A nanobody against the helical face of a DjlA domain

The nanobody covered a mostly helical patch of a co-chaperone DjlA N-terminal domain-containing protein from Synechococcales. Exposed isoleucine, alanine and leucine side chains ran through the middle, with charged and polar residues around them. No binding was measured: every structure and outcome here came from a structure prediction model.

Target sequence: MDSPTAFVAVALAAVSWDGVLTRAGSRALRHSLDYRVPFNQMGDAAMIQLFDRLLADLRSDGAPILMARAALQLDPHERRTAFAVAAEIMRSDGPLVAQEQQILADLAAQLEIETSESARILEVMDILHAELVCSPVAA

Starting nanobody: QVQLVESGGGLVQAGGSLRLSCAASGFTSIIDFTAWYRQAPGKEREWVAAINVKKGRTKYADSVKGRFTISRDNAKNTVYLQMNSLKPEDTAVYYCYVQTKTSYWGQGTQVTVSA

Structure prediction before any mutation:
């Protein structure tokens, strides 16, 4: 697999750890890639094919093997960026639940990201996704 | 016809060494990733070592770091696992794993380490 494919594999595995990629998960994943080279130059059909291929790999081989393939392709700084993108996607629909925290911990270990560094990345994700305080609109 | 043939397993005393081989044949796609897994009786299969063929990068489970070395002979299309300082807890069936467009598993080779 090439580096762009390995990058997507990390994020896809996080949001489809059970082998199921929901429509909401697919949209969140695509949205996180829209501004990044080379994905910003890919059409929807090419992205769908990439997601389908990686999801098939995840289902047949499991997350540990797919993550080993991705980790060995990516440079250390690319591994950190991929982890951050995965965390952003999982955090985007609310605070991380225990299962999501465990998935991200497993992912950081597979990518060989130091525990203090992964914790710092997750703290930044909490800061990034803090909800703004809004008064309800009265009828 | 795709084949993965593991060899080099056997009985060895603790502190000894073994070299496992996985010969790959019949592949029409490029092999870009190979790994070794092991399964002890009554336990789940666990990942041991992996190599990215093109980049030469390797990754090891913590339980084997410093003792095991994965390598590849491109001319022979063969992956090796050099196992040094073997311990009884390394006793398991060792499986070769290869990824191309799909995944392939070998039949396994038994490694037994006596105290």
């Amino acid at each position: 697999m090439d580096s762009p494919t390995a990058f997507v594999a990390v994020a896809l595995a996080a949001v489809s750890w059970d082998g199921v990629l929901t429509r909401a998960g697919s949209r969140a994943l695509r949205h996180s890639l829209d501004y990044r080279v080379p994905f910003n130059q890919m059409g929807d059909a090419a992205m769908i094919q990439l997601f389908d291929r990686l999801l098939a790999d995840l289902r047949s081989d499991g997350a540990p093997i797919l993550m080993a393939r991705a980790a060995l392709q990516l440079d250390p700084h690319e591994r950190r960026t991929a982890f951050a993108v995965a965390a952003e996607i999982m955090r985007s629909d609310g605070p991380l639940v225990a299962q999501e925290q465990q998935i991200l911990a497993d992912l950081a270990a597979q990518l060989e990201i130091e525990t203090s560094e992964s914790a710092r990345i997750l703290e930044v994700m909490d800061i990034l996704h803090a909800e703004l305080v809004c008064s309800p609109v009265a009828a | 016809q795709v084949q993965l043939v593991e060899s080099g397993g056997g009985l060895v005393q603790a502190g000894g060494s073994l070299r496992l081989s996985c010969a790959a044949s019949g592949f029409t796609s490029i092999i870009d990733f190979t790994a070794w897994y092991r399964q002890a009786p009554g336990k789940e299969r666990e990942w041991v070592a992996a190599i990215n063929v093109k980049k030469g990068r390797t990754k090891y489970a913590d339980s084997v770091k410093g003792r095991f070395t994965i390598s590849r002979d491109n001319a022979k299309n063969t992956v090796y696992l050099q196992m040094n300082s073997l311990k009884p807890e390394d006793t398991a069936v060792y499986y070769c794993y290869v990824q191309t467009k799909t995944s392939y598993w070998g039949q396994g080779t038994q490694v037994t380490v006596s105290a």

Residues are numbered sequentially along each chain, not by an antibody scheme. At the start, the binder's Phe33 in CDR1 lay against the target's Ala68, Arg69 and Leu72. CDR2 met the stretch from Leu72 to Asp75, CDR3 reached Asp61, and the framework's Tyr37 and Trp105 covered the target's Ile65. Each step changed three binder residues in the reference, the best design up to that point.

The first step changed phenylalanine 33 to tyrosine, threonine 58 to leucine and serine 103 to aspartate. It scored far below the reference, with no reliable predicted pose. The binder's Ser103 had hydrogen-bonded to the target's Asp61, so aspartate may have set two negative charges against each other. Tyrosine also added a hydroxyl to a ring facing largely nonpolar surface.

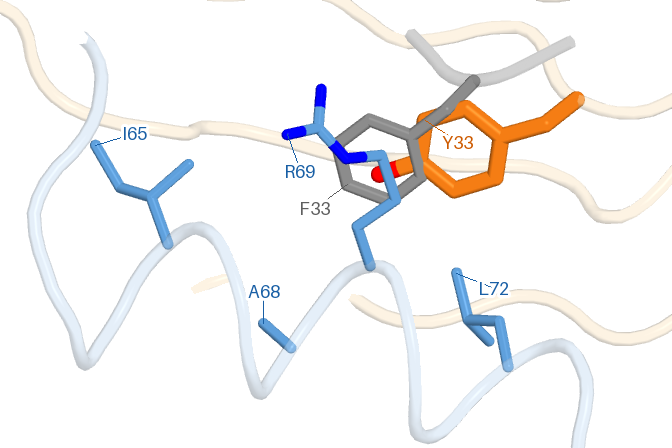
Phenylalanine 33 to tyrosine near the target's Ile65, Ala68, Arg69 and Leu72, with the old side chain gray, the new one orange and target residues blue. Only one of the repeated predictions is pictured each time, with dashes for its possible hydrogen bonds; only those that persist from model to model count as bonds in the text.

Phenylalanine 33 to valine, lysine 55 to leucine and tyrosine 97 to asparagine also scored far below the reference. The model could not place this variant with confidence. In CDR3, Tyr97 had both hydrogen-bonded to the target's Asp61 and rested on Ile65. Shrinking both rings probably left the helix poorly covered.

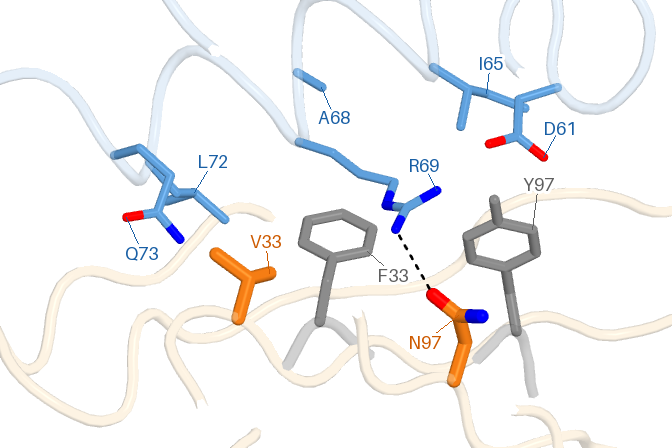
Phenylalanine 33 to valine and tyrosine 97 to asparagine, with the target's Asp61, Ile65, Arg69 and Leu72.

Next came asparagine 52 to glycine, lysine 55 to histidine and glutamine 99 to alanine. The score fell far below the reference, and the pose was uncertain. Asn52 and Lys55 in CDR2 had hydrogen-bonded to the target's Gln73, while Gln99 leaned on Arg69. Glycine has no side chain to offer, and alanine probably lacked the reach.

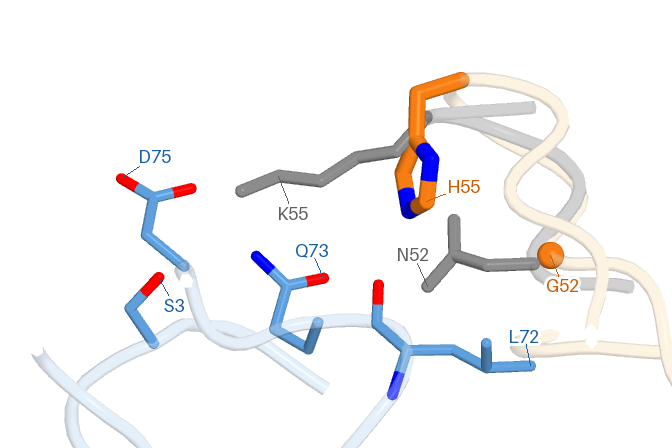
Lysine 55 to histidine and asparagine 52 to glycine, overlaid on the reference pose beside the target's Leu72 and Gln73.

A variant with phenylalanine 33 to glutamate, arginine 57 to leucine and threonine 58 to tyrosine scored far below the reference. No dependable pose emerged. Arg57 in CDR2 had formed a salt bridge with the target's Asp75 and hydrogen bonds to the backbone of Leu72, Gln73 and Leu74. Leucine's side chain can do neither, and glutamate likely suited the nonpolar Ala68 and Leu72 poorly.

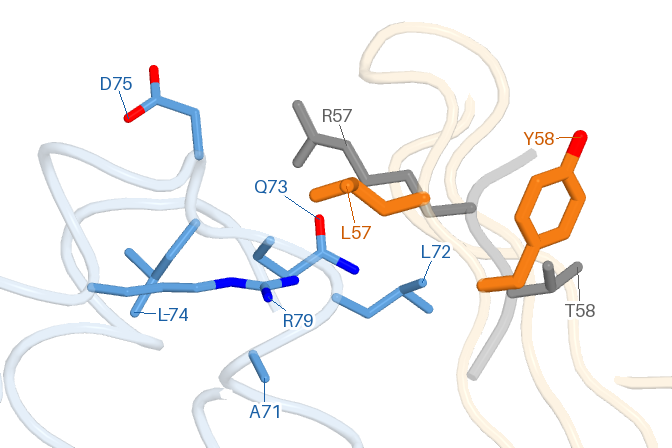
Arginine 57 to leucine and threonine 58 to tyrosine, with target residues Ala71 through Asp75 and Arg79.

Changing arginine 57 to tyrosine, lysine 59 to glycine and serine 103 to glycine put the score far below the reference, without a settled pose. Lys59 in CDR2 had stretched across the target's Leu72, Gln110 and Glu112. The step removed two positive charges near acidic target residues, along with the hydroxyl serving Asp61, and any of these losses could have mattered.

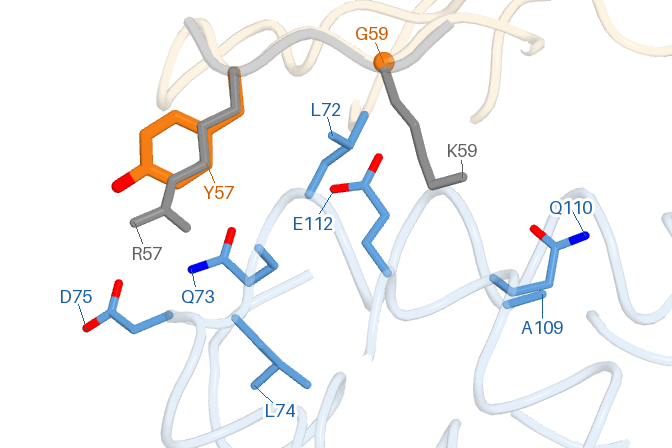
Arginine 57 to tyrosine and lysine 59 to glycine, overlaid on the reference pose near the target's Leu72, Asp75, Gln110 and Glu112.

With phenylalanine 33 to methionine, lysine 55 to threonine and glutamine 99 to serine, the design scored far below the reference. Its placement was unresolved. Methionine is hydrophobic but lacks a flat ring, and the two shorter side chains may have fallen short of the target's Gln73 and Arg69.

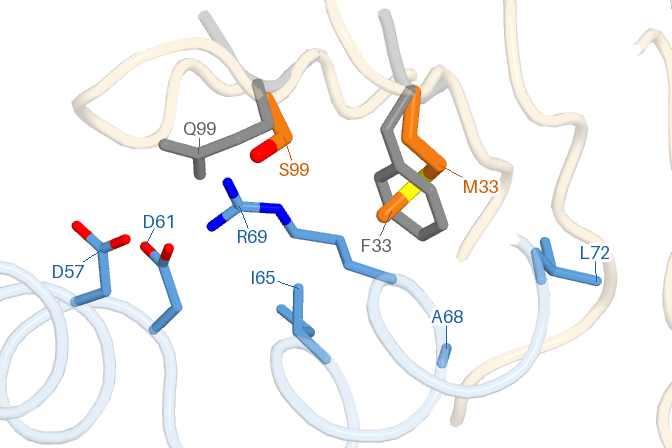
Phenylalanine 33 to methionine and glutamine 99 to serine, overlaid on the reference pose by the target's Ala68, Arg69 and Leu72.

Aspartate 32 to glutamate, threonine 34 to methionine and glutamine 99 to tyrosine scored above the reference and were carried forward. Where Gln99 had only rested against the target's Arg69, tyrosine kept that contact and added hydrogen bonds to Asp57 and Arg69. In CDR1, Glu32 preserved the bond to the backbone of the target's Met1, and Met34 made no lasting contact. The tyrosine was the likeliest contributor, though it was not tested alone.

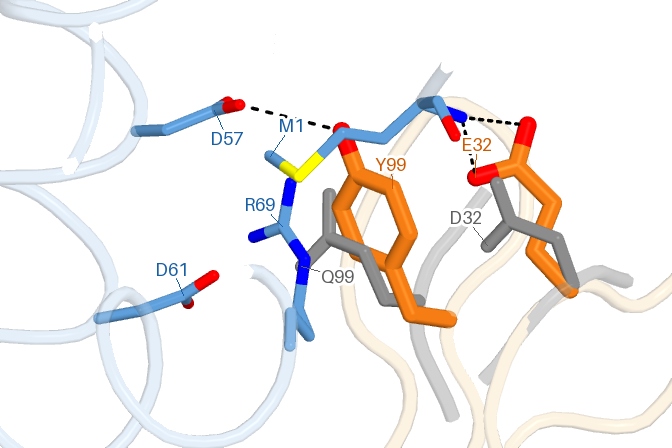
Glutamine 99 to tyrosine and aspartate 32 to glutamate, with the target's Met1, Asp57, Asp61 and Arg69.

The following step combined phenylalanine 33 to tyrosine, arginine 57 to serine and tyrosine 99 to isoleucine. It scored far below the new reference and gave no trustworthy pose. Isoleucine could not reproduce the hydrogen bonds of Tyr99. Serine removed a positive charge lying near the target's Arg79, but also the salt bridge to Asp75.

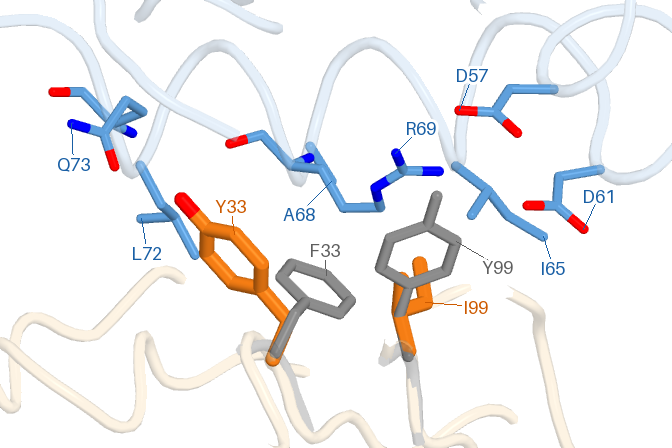
Phenylalanine 33 to tyrosine and tyrosine 99 to isoleucine, overlaid on the reference pose near the target's Asp57, Arg69 and Leu72.

Phenylalanine 33 to glycine, asparagine 52 to serine and serine 103 to threonine together scored far below the reference. The model again found no convincing arrangement. Phe33 and Asn52 had both pressed against the target's Leu72, so trimming them plausibly left it uncovered. Threonine retained a hydroxyl, but its own effect could not be separated.

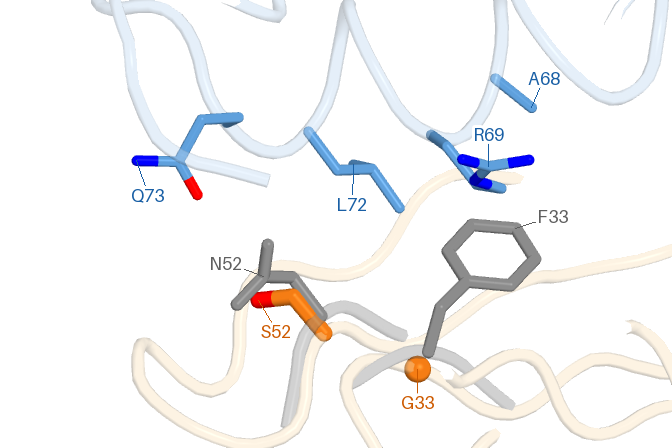
Phenylalanine 33 to glycine and asparagine 52 to serine, overlaid on the reference pose with the target's Ala68, Arg69, Leu72 and Gln73.

Then came isoleucine 30 to proline in CDR1, with threonine 100 to alanine and lysine 101 to glycine in CDR3. This design scored above the reference and replaced it. None of these positions held a steady target contact before or after, so contacts did not explain the gain. Proline restricts a backbone and glycine permits tight turns, which may have helped shape the loops.

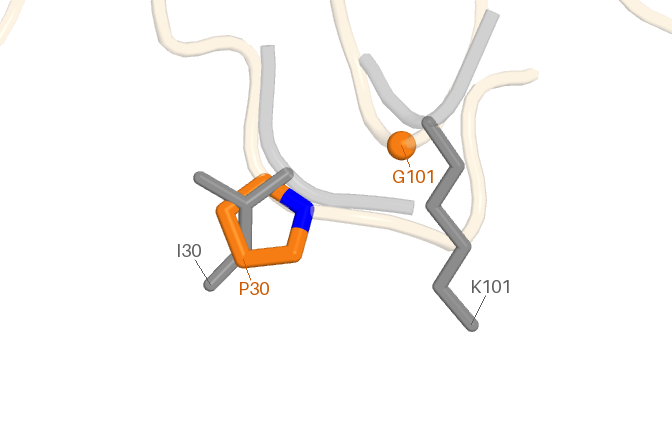
Lysine 101 to glycine and isoleucine 30 to proline, with no target residue near enough to draw.

Asparagine 52 to leucine, lysine 55 to serine and tyrosine 97 to glycine sent the score far below the reference, leaving the pose in doubt. The old residues had hydrogen-bonded to the target's Leu72 backbone, Gln73 backbone and Asp61, respectively. Losing Tyr97 also took a ring away from Ile65, so both CDR2 and CDR3 probably lost support.

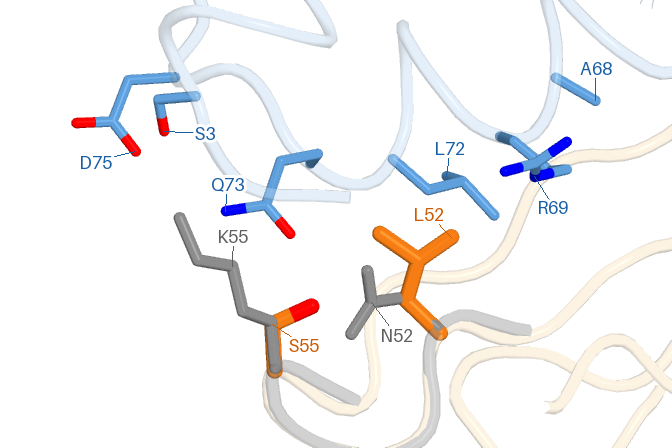
Asparagine 52 to leucine and lysine 55 to serine, overlaid on the reference pose near the target's Leu72, Gln73 and Asp75.

A step within CDR3 changed alanine 100 to serine, glycine 101 to threonine and serine 103 to arginine. It scored about level with the reference, which stayed in place. Arg103 traded serine's hydrogen bond for a salt bridge to the target's Asp61 and also touched Ser60, while the other two positions still had no steady contact. An exposed salt bridge competes with water, which may explain why it brought no evident gain.

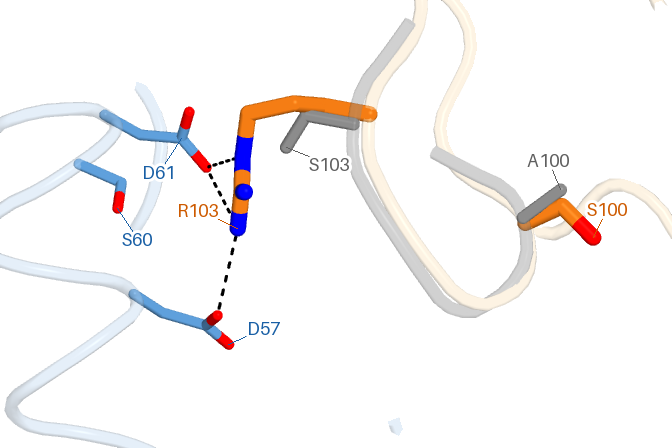
Serine 103 to arginine and alanine 100 to serine, with the target's Asp57, Ser60 and Asp61.

Valine 53 to methionine and lysine 54 to aspartate in CDR2, with threonine 102 to serine in CDR3, scored above the reference and were kept. None of these residues, old or new, touched the target consistently, and the neighboring Lys55 lost its hydrogen bond to the target's Gln73 backbone. The contacts offered no explanation, though altered loop shape or charge was possible.

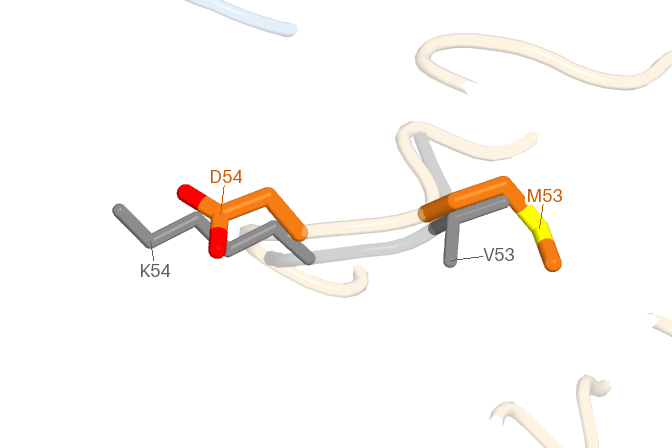
Valine 53 to methionine and lysine 54 to aspartate, with no target residue within drawing range.

The combination of glutamate 32 to alanine, phenylalanine 33 to histidine and tyrosine 99 to histidine scored far below the reference. Its pose could not be pinned down. Alanine dropped the carboxylate facing the target's Met1. Histidine is aromatic but smaller and more polar than phenylalanine, and at position 99 it may have been too short to reach the target's Asp57.

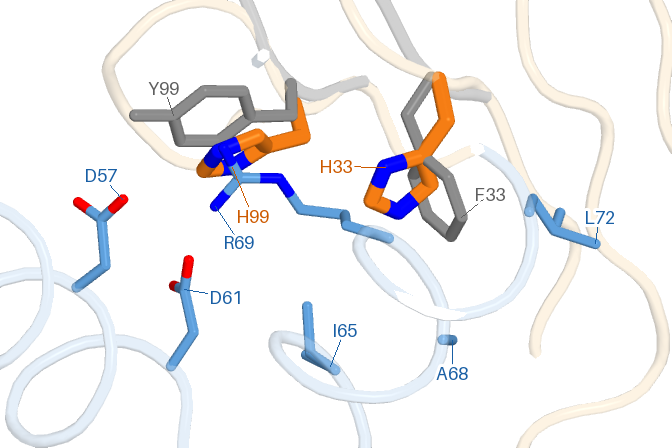
Phenylalanine 33 and tyrosine 99 to histidine, overlaid on the reference pose by the target's Asp57, Arg69 and Leu72.

Glutamate 32 to aspartate, arginine 57 to tryptophan and lysine 59 to histidine scored far below the reference. Trp57 lay against the target's Leu72, Leu74 and Asp75 but lacked arginine's hydrogen bonds to the Gln73 and Leu74 backbone. His59 bonded to Glu112 while giving up Leu72 and the Gln110 backbone bond. Asp32 still held Met1 and Tyr97 gained a bond to Arg69, but Asn52 lost its bond to Gln73 and Lys55 its packing there. Added bulk apparently could not replace this polar network.

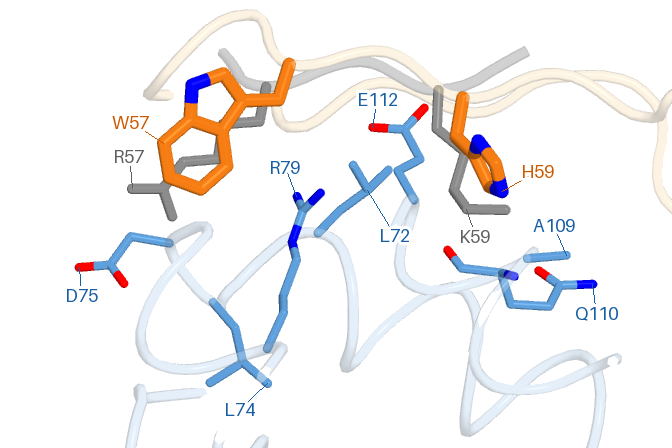
Arginine 57 to tryptophan and lysine 59 to histidine, with the target's Leu72, Leu74, Asp75, Gln110 and Glu112.

Another step made isoleucine 51 to glutamine, threonine 58 to valine and serine 103 to aspartate. It scored far below the reference, with no firm pose. The two CDR2 residues had only grazed the target's Leu72, so any harm there may have been to the nanobody's fold. Repulsion between Asp103 and the target's Asp61 was again a suspect.

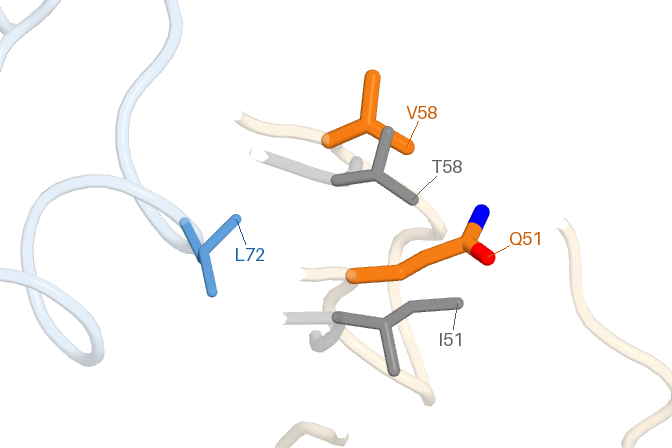
Threonine 58 to valine and isoleucine 51 to glutamine, beside the target's Leu72.

In CDR2, alanine 50 to methionine, lysine 55 to glutamine and lysine 59 to methionine scored far below the reference. Met50 reached the target's Ala68, Arg69 and Leu72, but Phe33 lost Ala68, suggesting crowding. Gln55 only brushed Leu72 and Gln73, and Met59 picked up Ala71 while losing Gln110. The binder's Tyr97 also switched its hydrogen bond from Asp61 to Arg69. The new hydrophobic contacts seemed to come at the expense of existing ones.

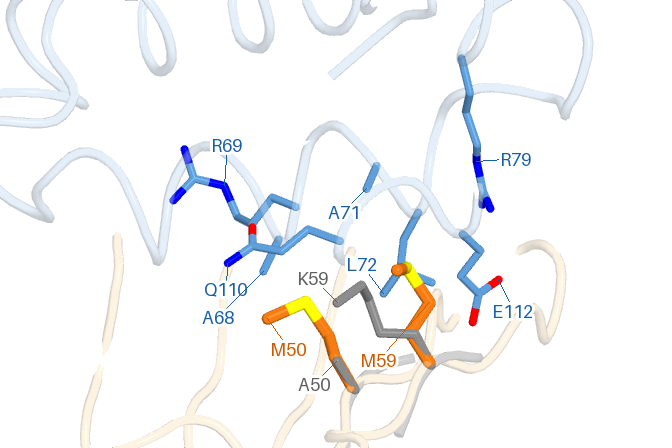
Lysine 59 and alanine 50 to methionine, with the target's Ala68, Arg69, Leu72, Gln110 and Glu112.

Lysine 55 to tyrosine, arginine 57 to tryptophan and tyrosine 99 to phenylalanine scored far below the reference and yielded no credible pose. Phenylalanine lacked the hydroxyl that had bonded to the target's Asp57. In CDR2, bulky rings replaced flexible, charged side chains and probably fitted the backbone around the target's Gln73 poorly.

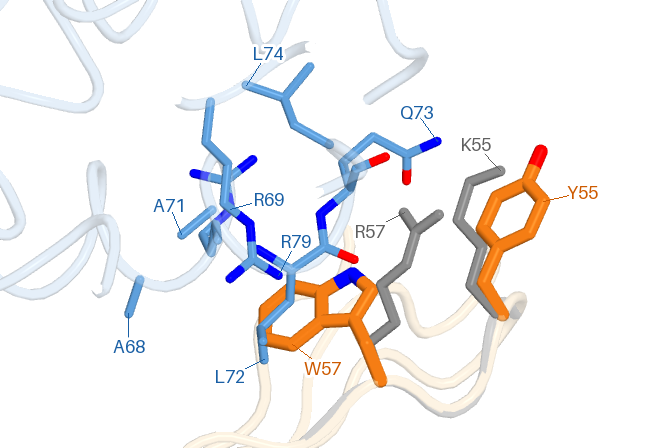
Arginine 57 to tryptophan and lysine 55 to tyrosine, overlaid on the reference pose near the target's Leu72, Gln73, Leu74 and Arg79.

The best design overall carried Pro30, Glu32, Met34, Met53, Asp54, Tyr99, Ala100, Gly101 and Ser102. It scored far above the start, although its predicted interface was only moderately confident.

Final nanobody: QVQLVESGGGLVQAGGSLRLSCAASGFTSPIEFMAWYRQAPGKEREWVAAINMDKGRTKYADSVKGRFTISRDNAKNTVYLQMNSLKPEDTAVYYCYVYAGSSYWGQGTQVTVSA

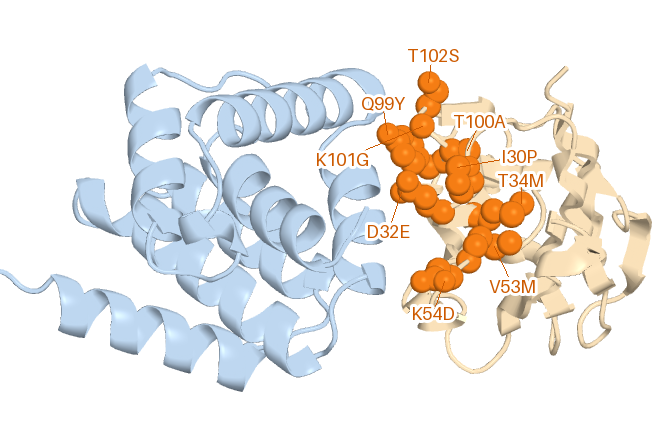
The whole final complex, with the target pale blue, the binder pale orange and side chains that differ from the start as orange spheres.

Because changes came in groups, the lessons for single positions remain inferences. The predictions favored aromatic cover along the target's helix: Phe33 over Ala68, Arg69 and Leu72, and Tyr37, Tyr97 and Trp105 over Ile65. They favored hydrogen-bond donors facing its aspartates, with Tyr97 and Ser103 at Asp61 and Tyr99 at Asp57; arginine was tolerated at 103. Around the target's Leu72 to Asp75, they favored polar Asn52 and long, positive Lys55 and Arg57, with Lys59 extending to Gln110 and Glu112. An acidic residue at 32 met the backbone of the target's Met1.

The predictions argued against replacing Phe33, shrinking Tyr97, putting aspartate opposite the target's Asp61, or trading the charged CDR2 contacts for rings or hydrophobic groups. Every favored step left the core contact residues in place and either supplied tyrosine at 99 or adjusted loop residues with no steady target contact.